Nanobody design against a Paenibacillus DUF1292 protein

The target is a DUF1292 domain-containing protein from Paenibacillus, possibly just one domain of it, and the binder is a 125-residue nanobody.

Target sequence: MTEQNSSQELKEVHIQQAQMTRDENGAYLGQVVFGVDGQSSIYEITFHSKKGKEWDYSLHFAGEPRLEEEMLQMDSWIEENDDLFDYLLDAAWSKLPE

Starting nanobody: QVQLVESGGGSVQAGGSLRLSCVASGDVSSIHRIGWFRQAPGKEREGVAALILSIGLVYYADSVKGRFTVSLDNAKNTVYLQMNSLKPEDTALYYCAANTERSRGDPFGLDMDYWGQGTQVTVSA

A model of the two together, with the target as the first chain:
């Protein structure tokens, strides 16, 4: 049974782990493990940038896969919302040594 | 053009709770993000929580995680900030702010398009 109400259900993004390192070529490699309220899935996003200016990312399940549609939705959210992308990237960037 | 009005501030003792309201009016359909910010005496304004309206995701500054909760009532164009387990260091003027464009760089950046007047929260030891 589908319910419709006037209040929007808000879901918190939870950062569980974050790191940023440099590889052998000096490129940046970031990783964030995060979850979202209302989902059982835990995601791992990895970030890559040669110079720290333009970033590529990839998204994976960090635990057991749950629903492929949740992964596709999360990927779309990250692609379409710079605020979410920047929040996750900043979590990783803040862990960069030095 | 968007107008934002905060209310619900007040004085409480440490451990207490308050709920702030931010009522939006004007071109509210143009809002992409609403944020809560605060400024303590002698300090710079800082982000507290942010809501991405299109997807209903919220995130919090580390200092308030687990204690503060954002909620939204679309019918009233109102965003709430429920503040529990308040501490003296939460004392500040609290602002809501809205952006009609995507933010860049800082997830709690201060380059918001619209700001409310602020509502004072005072937490005594």
């Amino acid at each position: 049974m589908t319910e419709q109400n006037s209040s929007q259900e808000l879901k918190e993004v939870h950062i569980q782990q974050a790191q940023m390192t440099r590889d052998e070529n000096g490129a940046y490699l970031g990783q964030v493990v995060f979850g979202v309220d209302g989902q059982s899935s835990i995601y791992e996003i990895t970030f890559h940038s040669k110079k720290g200016k333009e970033w590529d990312y990839s998204l994976h399940f960090a635990g057991e896969p749950r629903l492929e549609e949740e992964m596709l939705q999360m990927d779309s959210w990250i692609e379409e919302n710079d605020d979410l992308f920047d929040y996750l990237l900043d979590a990783a960037w803040s862990k960069l040594p030095e | 053009q968007v107008q934002l009005v905060e209310s619900g501030g007040g004085s409480v003792q440490a451990g207490g709770s308050l709920r702030l309201s931010c009522v939006a009016s004007g071109d509210v359909s143009s809002i992409h993000r609403i944020g809560w910010f605060r400024q303590a005496p002698g300090k710079e304004r800082e982000g507290v929580a942010a809501l991405i309206l299109s997807i209903g995701l919220v995130y919090y500054a580390d200092s308030v995680k687990g204690r503060f909760t954002v909620s939204l009532d679309n019918a009233k164009n109102t965003v709430y900030l429920q503040m529990n387990s308040l501490k003296p260091e939460d004392t500040a003027l609290y602002y809501c702010a809205a952006n009609t464009e995507r933010s860049r760089g800082d997830p709690f950046g201060l380059d918001m398009d619209y700001w409310g007047q602020g509502t004072q929260v005072t937490v005594s030891a």

Numbering is sequential along each chain. The site joins the target's N-terminal loop and K11–V13 strand to a helical surface running from W77 to D90, where acidic and hydrophobic side chains mingle. At the start, the nanobody's CDR2 pairs with the strand, while CDR1 and CDR3 meet the helical surface.

All structures and outcomes here are model predictions, untested by experiment. Every substitution is in the binder, and each mutant is made from and compared with the baseline, the best design up to that point.

1. L53F/I55P changes CDR2, where L53 grazes target Q8 and I55 rests on target W77. Predicted affinity comes out about flat, and the baseline stays. F53 makes a backbone hydrogen bond to Q8 and P55 still meets W77, but binder L57 and V58 lose packing on target K11 and E12. Gains and losses may simply cancel.

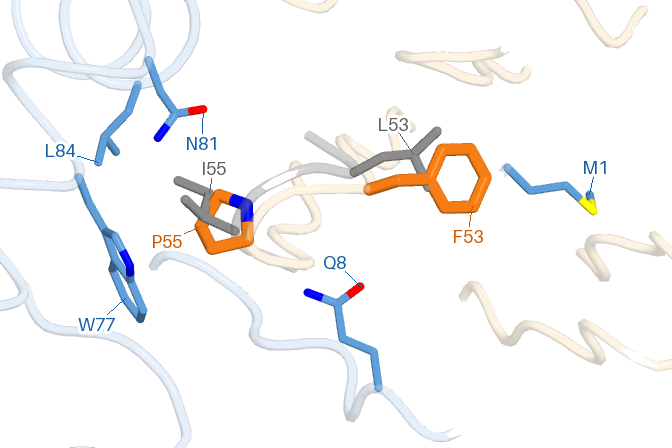
I55P and L53F near target Q8, W77, N81 and L84, with old side chains gray, new ones orange and target residues blue. Here and below, any dashes link polar atoms that lie close in one sampled model; only those that persist from model to model count as bonds in the text.

2. L57P/V58I falls in the paired stretch of CDR2. L57 contacts target K11, V13, W77 and L84, while V58 forms backbone hydrogen bonds with K11 and V13 and leans on E12. Predicted affinity sinks far below the baseline. No reliable binding geometry emerges. Proline lacks an amide hydrogen and constrains the backbone, so it may disrupt the pairing, though V58I could contribute.

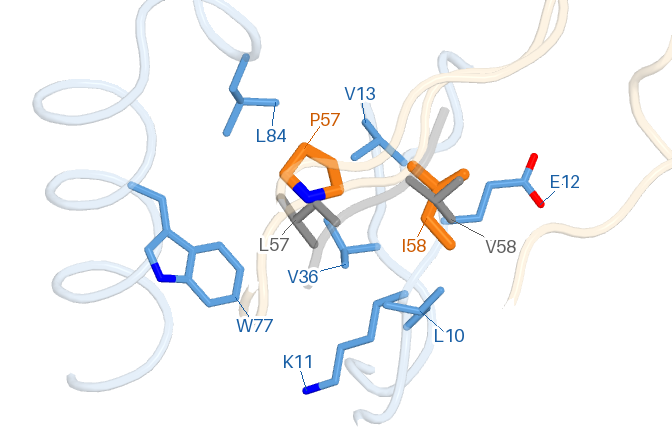
V58I and L57P overlaid on the baseline pose, near target K11, E12, V13, W77 and L84.

3. R33H/V58Q/G105K touches every CDR. R33 forms a salt bridge with target D83, V58 pairs with the target strand, and the G105 backbone hydrogen-bonds to target D86. The predicted call is greatly reduced binding. The complex cannot be placed with confidence. Histidine is shorter than arginine and mostly neutral, so a lost salt bridge is one plausible cause.

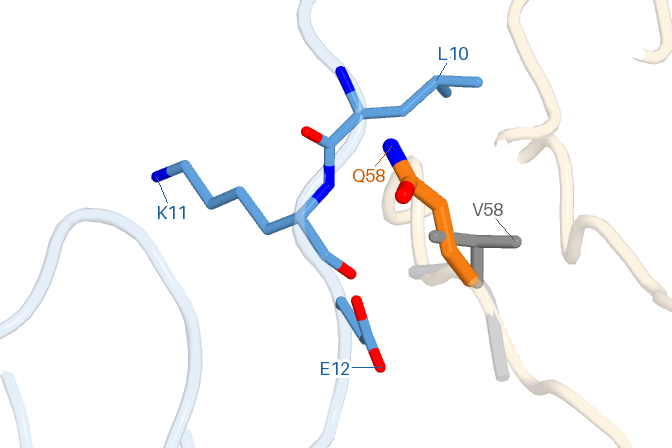
V58Q overlaid on the baseline pose, beside target L10, K11 and E12.

4. R33H/V58I/G105D replaces the same residues, which hold target D83, the strand and D86 respectively. Predicted affinity is down, and the baseline stays. Again the pose is uncertain. With either charge at binder position 105 faring poorly, suspicion falls on the shared R33H, but losing the glycine or valine could matter as much.

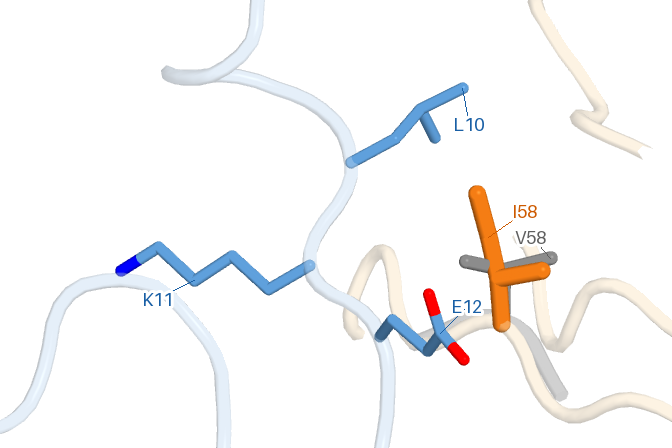
V58I beside target L10, K11 and E12.

5. S29F/R104P replaces S29 in CDR1, which has no lasting target contact, and R104 in CDR3, which only brushes target D86. Predicted affinity rises, and this mutant becomes the baseline. F29 reaches target M1, P104 skims D82 and D86, and binder Y59 gains a hydrogen bond to D83, although binder G105 loses its bond to D86. Added hydrophobic contact or a stiffer CDR3 could be responsible.

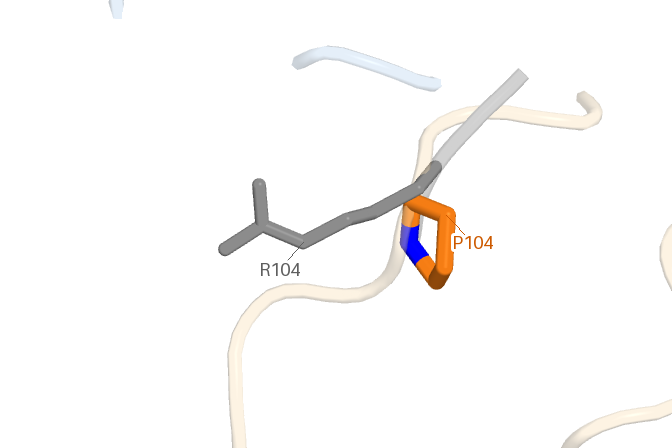
R104P with the earlier binder overlaid on the new pose, and no target residue near enough to draw.

6. Y59T/G105Y pairs a CDR2 change with one in CDR3. Y59 hydrogen-bonds to target D83 and lies against D83 and Y87, while G105 lightly touches D82, D83 and D86. The predicted call is much weaker binding. T59 hydrogen-bonds to target Y87 and Y105 reaches Y87 and D90, but the nanobody shifts, losing its R33 salt bridge and its I55 contact with target W77. The new contacts seem a poor exchange for the original seating.

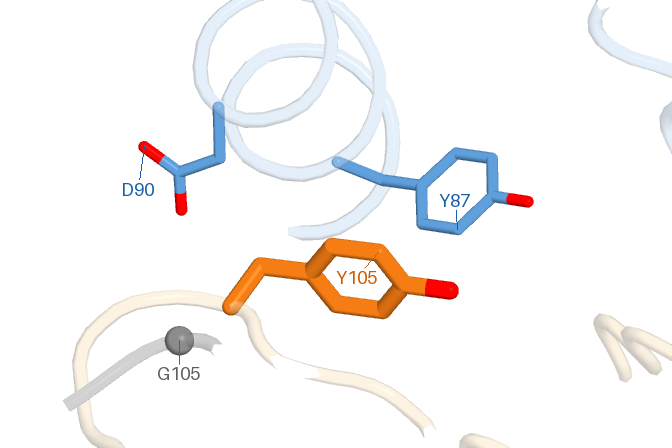
G105Y near target Y87 and D90, with the earlier binder overlaid on the new pose.

7. L57K/P107L replaces L57, which sits against target K11, V13 and W77, and P107, which sits against target D86 and Y87. Predicted affinity is sharply down. The model finds no dependable pose. Lysine would bring a charge into a largely hydrophobic patch beside the target's own K11, and leucine would release proline's constraint on CDR3.

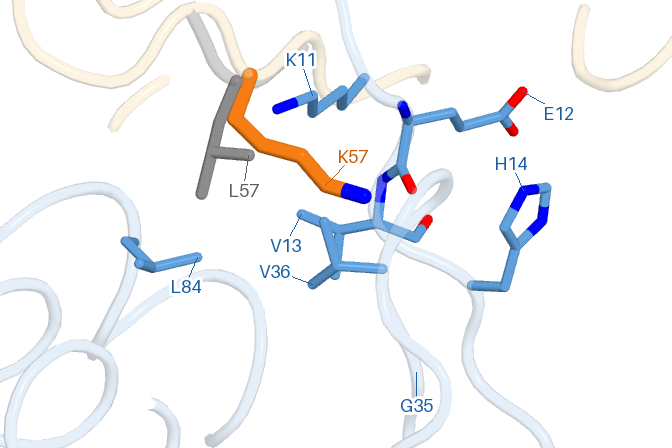
L57K overlaid on the baseline pose, near target K11, V13, V36 and L84.

8. R102L/P107Y/F108L is confined to CDR3. R102 lies on target E80 and hydrogen-bonds to its backbone, P107 contacts D86 and Y87, and F108 grazes Y87. Predicted affinity falls well below the baseline. L102 hardly reaches E80, Y107 lands on target F85, L108 brushes D86, and binder Y59 loses its bond to D83. Removing an arginine beside an acidic surface and reshaping the loop may both cost something.

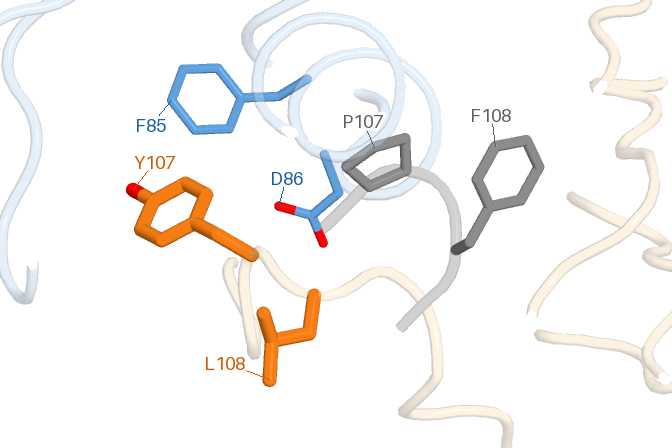
P107Y and F108L near target F85 and D86, with the earlier binder overlaid on the new pose.

9. V58Q/Y59M/P107N alters the strand-pairing V58, the Y59 that contacts target D83 and Y87, and the P107 on target D86 and Y87. The predicted call is a large loss of binding. Q58 keeps the backbone bond to target K11 but not V13, M59 keeps only Y87, and N107 contacts Y87 and D90. As in mutant 6, the pose moves and the R33 salt bridge disappears. Both mutants remove Y59, suggesting that it helps position the nanobody.

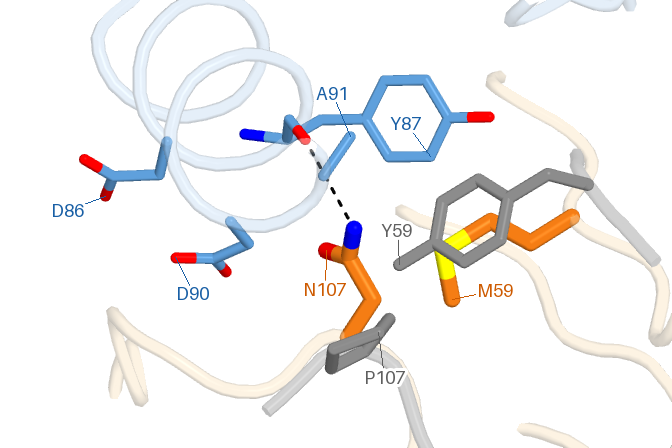
P107N and Y59M near target D86, Y87 and D90, with the earlier binder overlaid on the new pose.

10. I52S/S54D/D106N spans CDR2 and CDR3. I52 rests on target N81 and D83, S54 has no steady partner, and D106 lies near the like-charged target D90. Predicted affinity is up, and all three substitutions enter the baseline. S52 hydrogen-bonds to D83, N106 hydrogen-bonds to D90, and binder G105 regains D86, though binder Y59 loses its D83 bond. D54 makes no lasting contact. Offering neutral donors to the carboxylates while removing a repulsion probably helps, but no substitution is isolated.

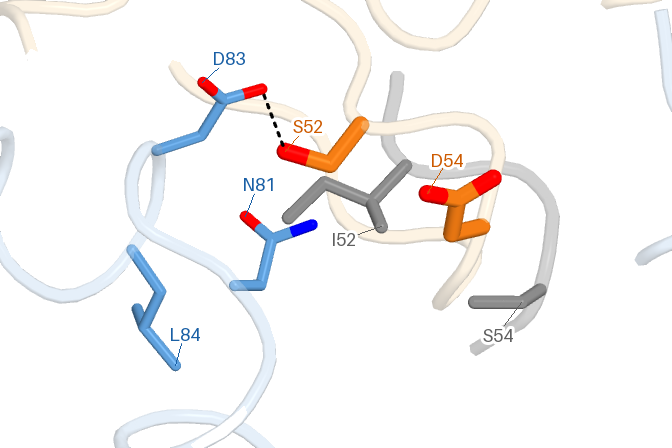
I52S and S54D near target N81, D83 and L84.

11. L57I/N99K/P104R changes L57, now against target K11, V13, W77 and L84, along with N99 in CDR3, which has no steady contact, and P104, which skims D82 and D86. Predicted affinity climbs above the baseline, and the mutant takes its place. I57 keeps V13 and W77, binder I55 picks up L84, and K99 stays unengaged. The restored R104 lies on target D82 and F85 and forms a salt bridge with D86. It barely engaged in the starting design, so any benefit likely depends on the intervening substitutions.

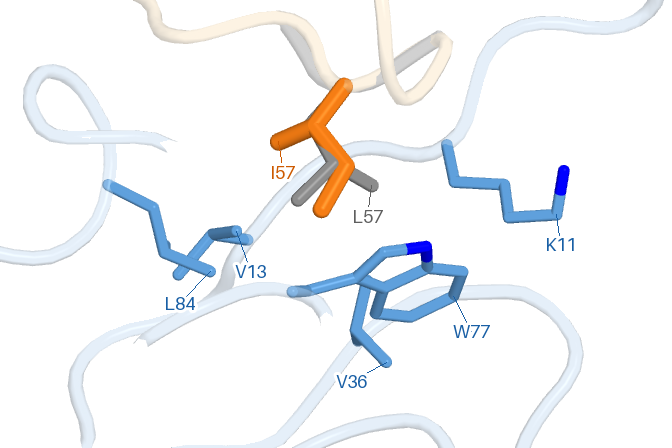
L57I among target K11, V13, V36, W77 and L84.

12. V58G/Y59H replaces the strand-pairing V58 and its neighbor Y59, which now covers target D83, L84 and Y87 and hydrogen-bonds to the L84 backbone. The predicted call is severely reduced binding. No convincing pose is found. Glycine favors a strand less than valine does, and histidine is probably too short to reproduce the tyrosine's contacts.

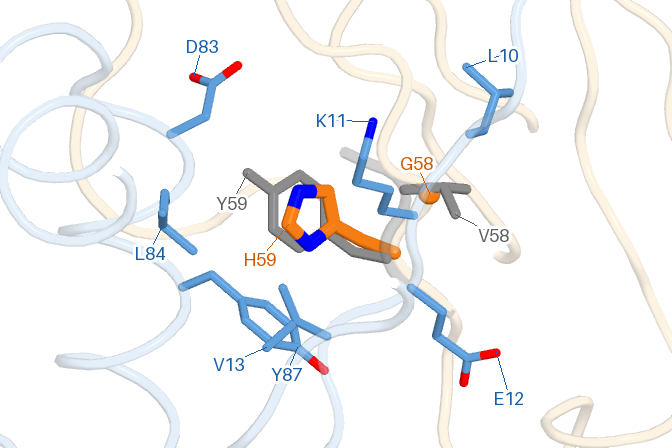
Y59H and V58G overlaid on the baseline pose, near target K11, E12, V13, D83, L84 and Y87.

13. G56L/I57L/N106Y changes G56, backbone-bonded to target K11, I57, which lies on V13 and W77, and N106, hydrogen-bonded to D90. Predicted affinity is down. Both hydrogen bonds survive, L56 adds target L10, L57 adds K11 and L84, and Y106 adds Y87. However, binder I55 and Y59 lose their packing and hydrogen bond, respectively, with L84. The added bulk may disturb the fit there.

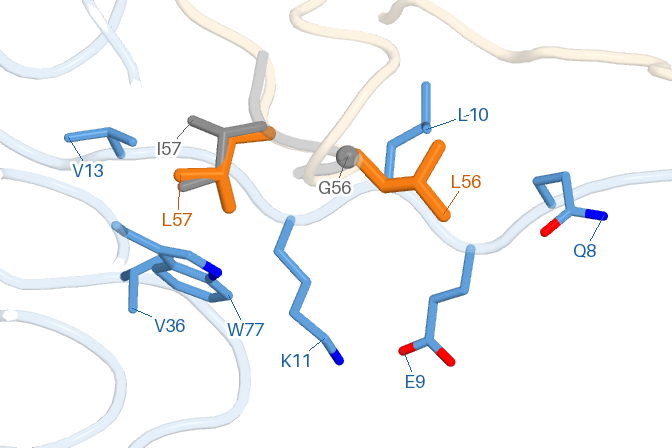
I57L and G56L near target L10, K11, V13 and W77.

14. Y59R/P107R replaces two residues that both rest on target D83 and Y87, with Y59 also holding L84. Predicted affinity drops far beneath the baseline. The model cannot settle on a pose. Although the surrounding surface is acidic, these positions seem to need the shape and packing of their rings more than a positive charge.

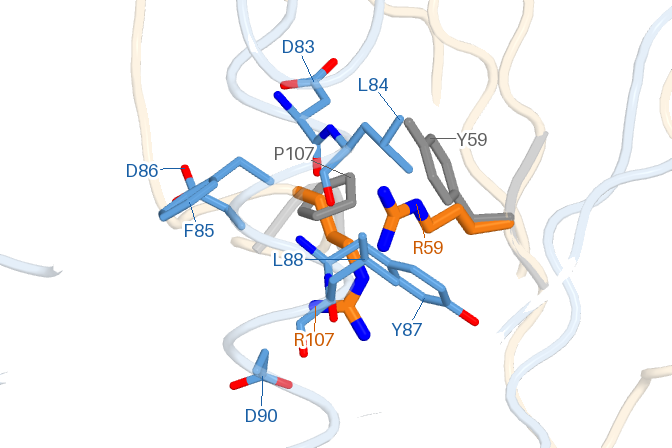
Y59R and P107R overlaid on the baseline pose, near target D83, L84, D86, Y87 and D90.

15. D54E/I55Y changes CDR2, where D54 just touches target N81 and I55 fits against W77, N81 and L84. The predicted call is reduced binding. E54 finds no steady partner. Y55 keeps W77 and N81 and hydrogen-bonds to target E80 and K11, but it leaves L84, and binder I57 leaves V13. New polar contacts apparently do not repay the lost hydrophobic ones.

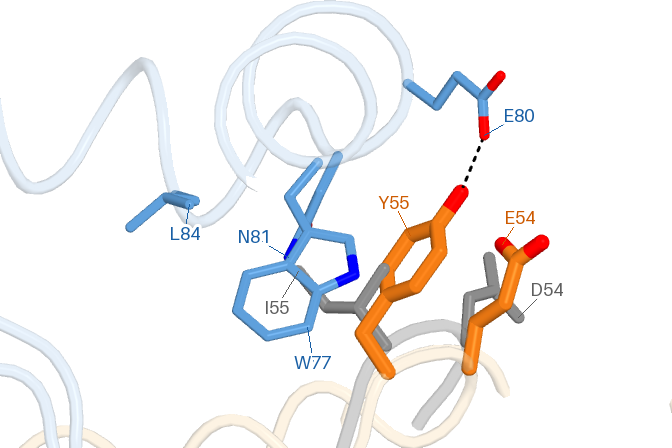
I55Y and D54E near target W77, E80, N81 and L84.

16. G56Y/R104K/G105A replaces the glycines whose backbones bond to target K11 and D86, plus the R104 that bridges to D86 and lies on D82 and F85. Predicted affinity is down. Y56 keeps K11 and adds target Q8 and L10, but K104 and A105 only graze the helix. Binder R33 also loses its salt bridge, and S52 its hydrogen bond, to D83. Even these modest CDR3 changes may loosen the polar network, though G56Y could share the cost.

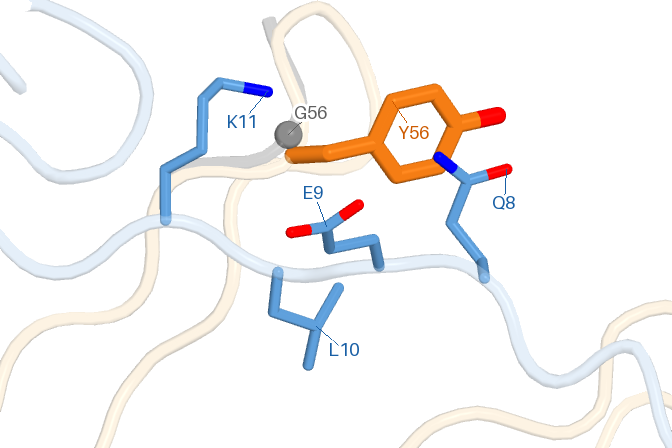
G56Y beside target Q8, E9, L10 and K11.

17. H32K/I57Y/N106Y changes H32 in CDR1, which brushes target D83, I57 on V13 and W77, and N106 on D90. Predicted affinity sinks far below the baseline. K32 has no lasting contact, Y106 keeps D90, and Y57 spreads onto target K11, V36, M74 and L84 as well. Binder Y59 loses its bond to the L84 backbone, as in mutant 13, which also carries N106Y. Crowding is possible, but the contacts do not explain so large a drop.

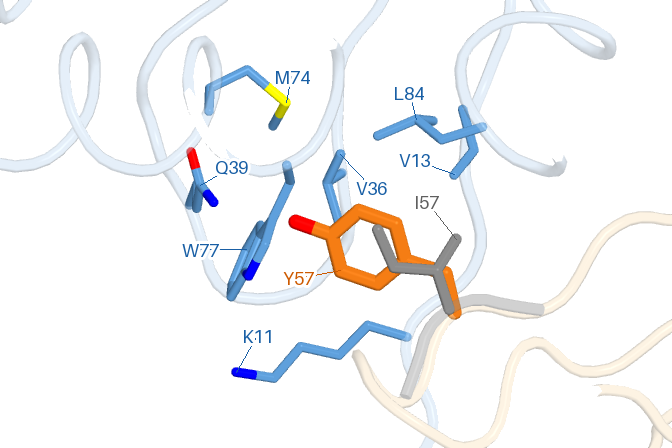
I57Y among target K11, V13, V36, M74, W77 and L84.

The best design overall is mutant 11, which carries S29F/I52S/S54D/L57I/N99K/D106N relative to the start, with arginine back at position 104. It is predicted to bind far better than the starting nanobody, through a confidently modelled interface.

Final nanobody: QVQLVESGGGSVQAGGSLRLSCVASGDVFSIHRIGWFRQAPGKEREGVAALSLDIGIVYYADSVKGRFTVSLDNAKNTVYLQMNSLKPEDTALYYCAAKTERSRGNPFGLDMDYWGQGTQVTVSA

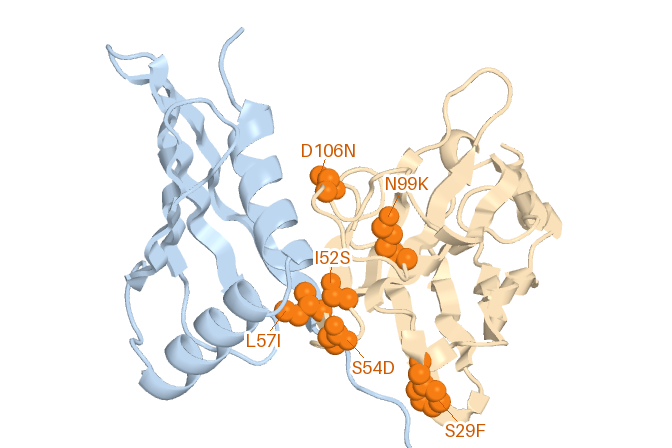
The final complex, with the target pale blue, the binder pale orange and side chains that differ from the start as orange spheres.

The predictions favor a binder that holds the target's strand and helical surface together. Binder G56 and V58 supply backbone bonds to target K11 and V13, with binder L51 and Y60 packing on L10 and E12. The hydrophobic patch of target V13, W77 and L84 suits medium aliphatic side chains at binder positions 55 and 57. Binder Y59 and P107 provide ring packing against target D83 and Y87.

The target's aspartates favor well-placed cations and neutral donors: binder R33 and S52 for D83, R104 and the G105 backbone for D86, and N106 for D90.

The predictions argue against proline or charge at binder position 57, bulky additions at 55–57, an acid or tyrosine at 106, and replacing R33, V58, Y59, G105 or P107. Every mutant combines substitutions, so these preferences are inferences, and extra contacts alone are a poor guide to predicted affinity.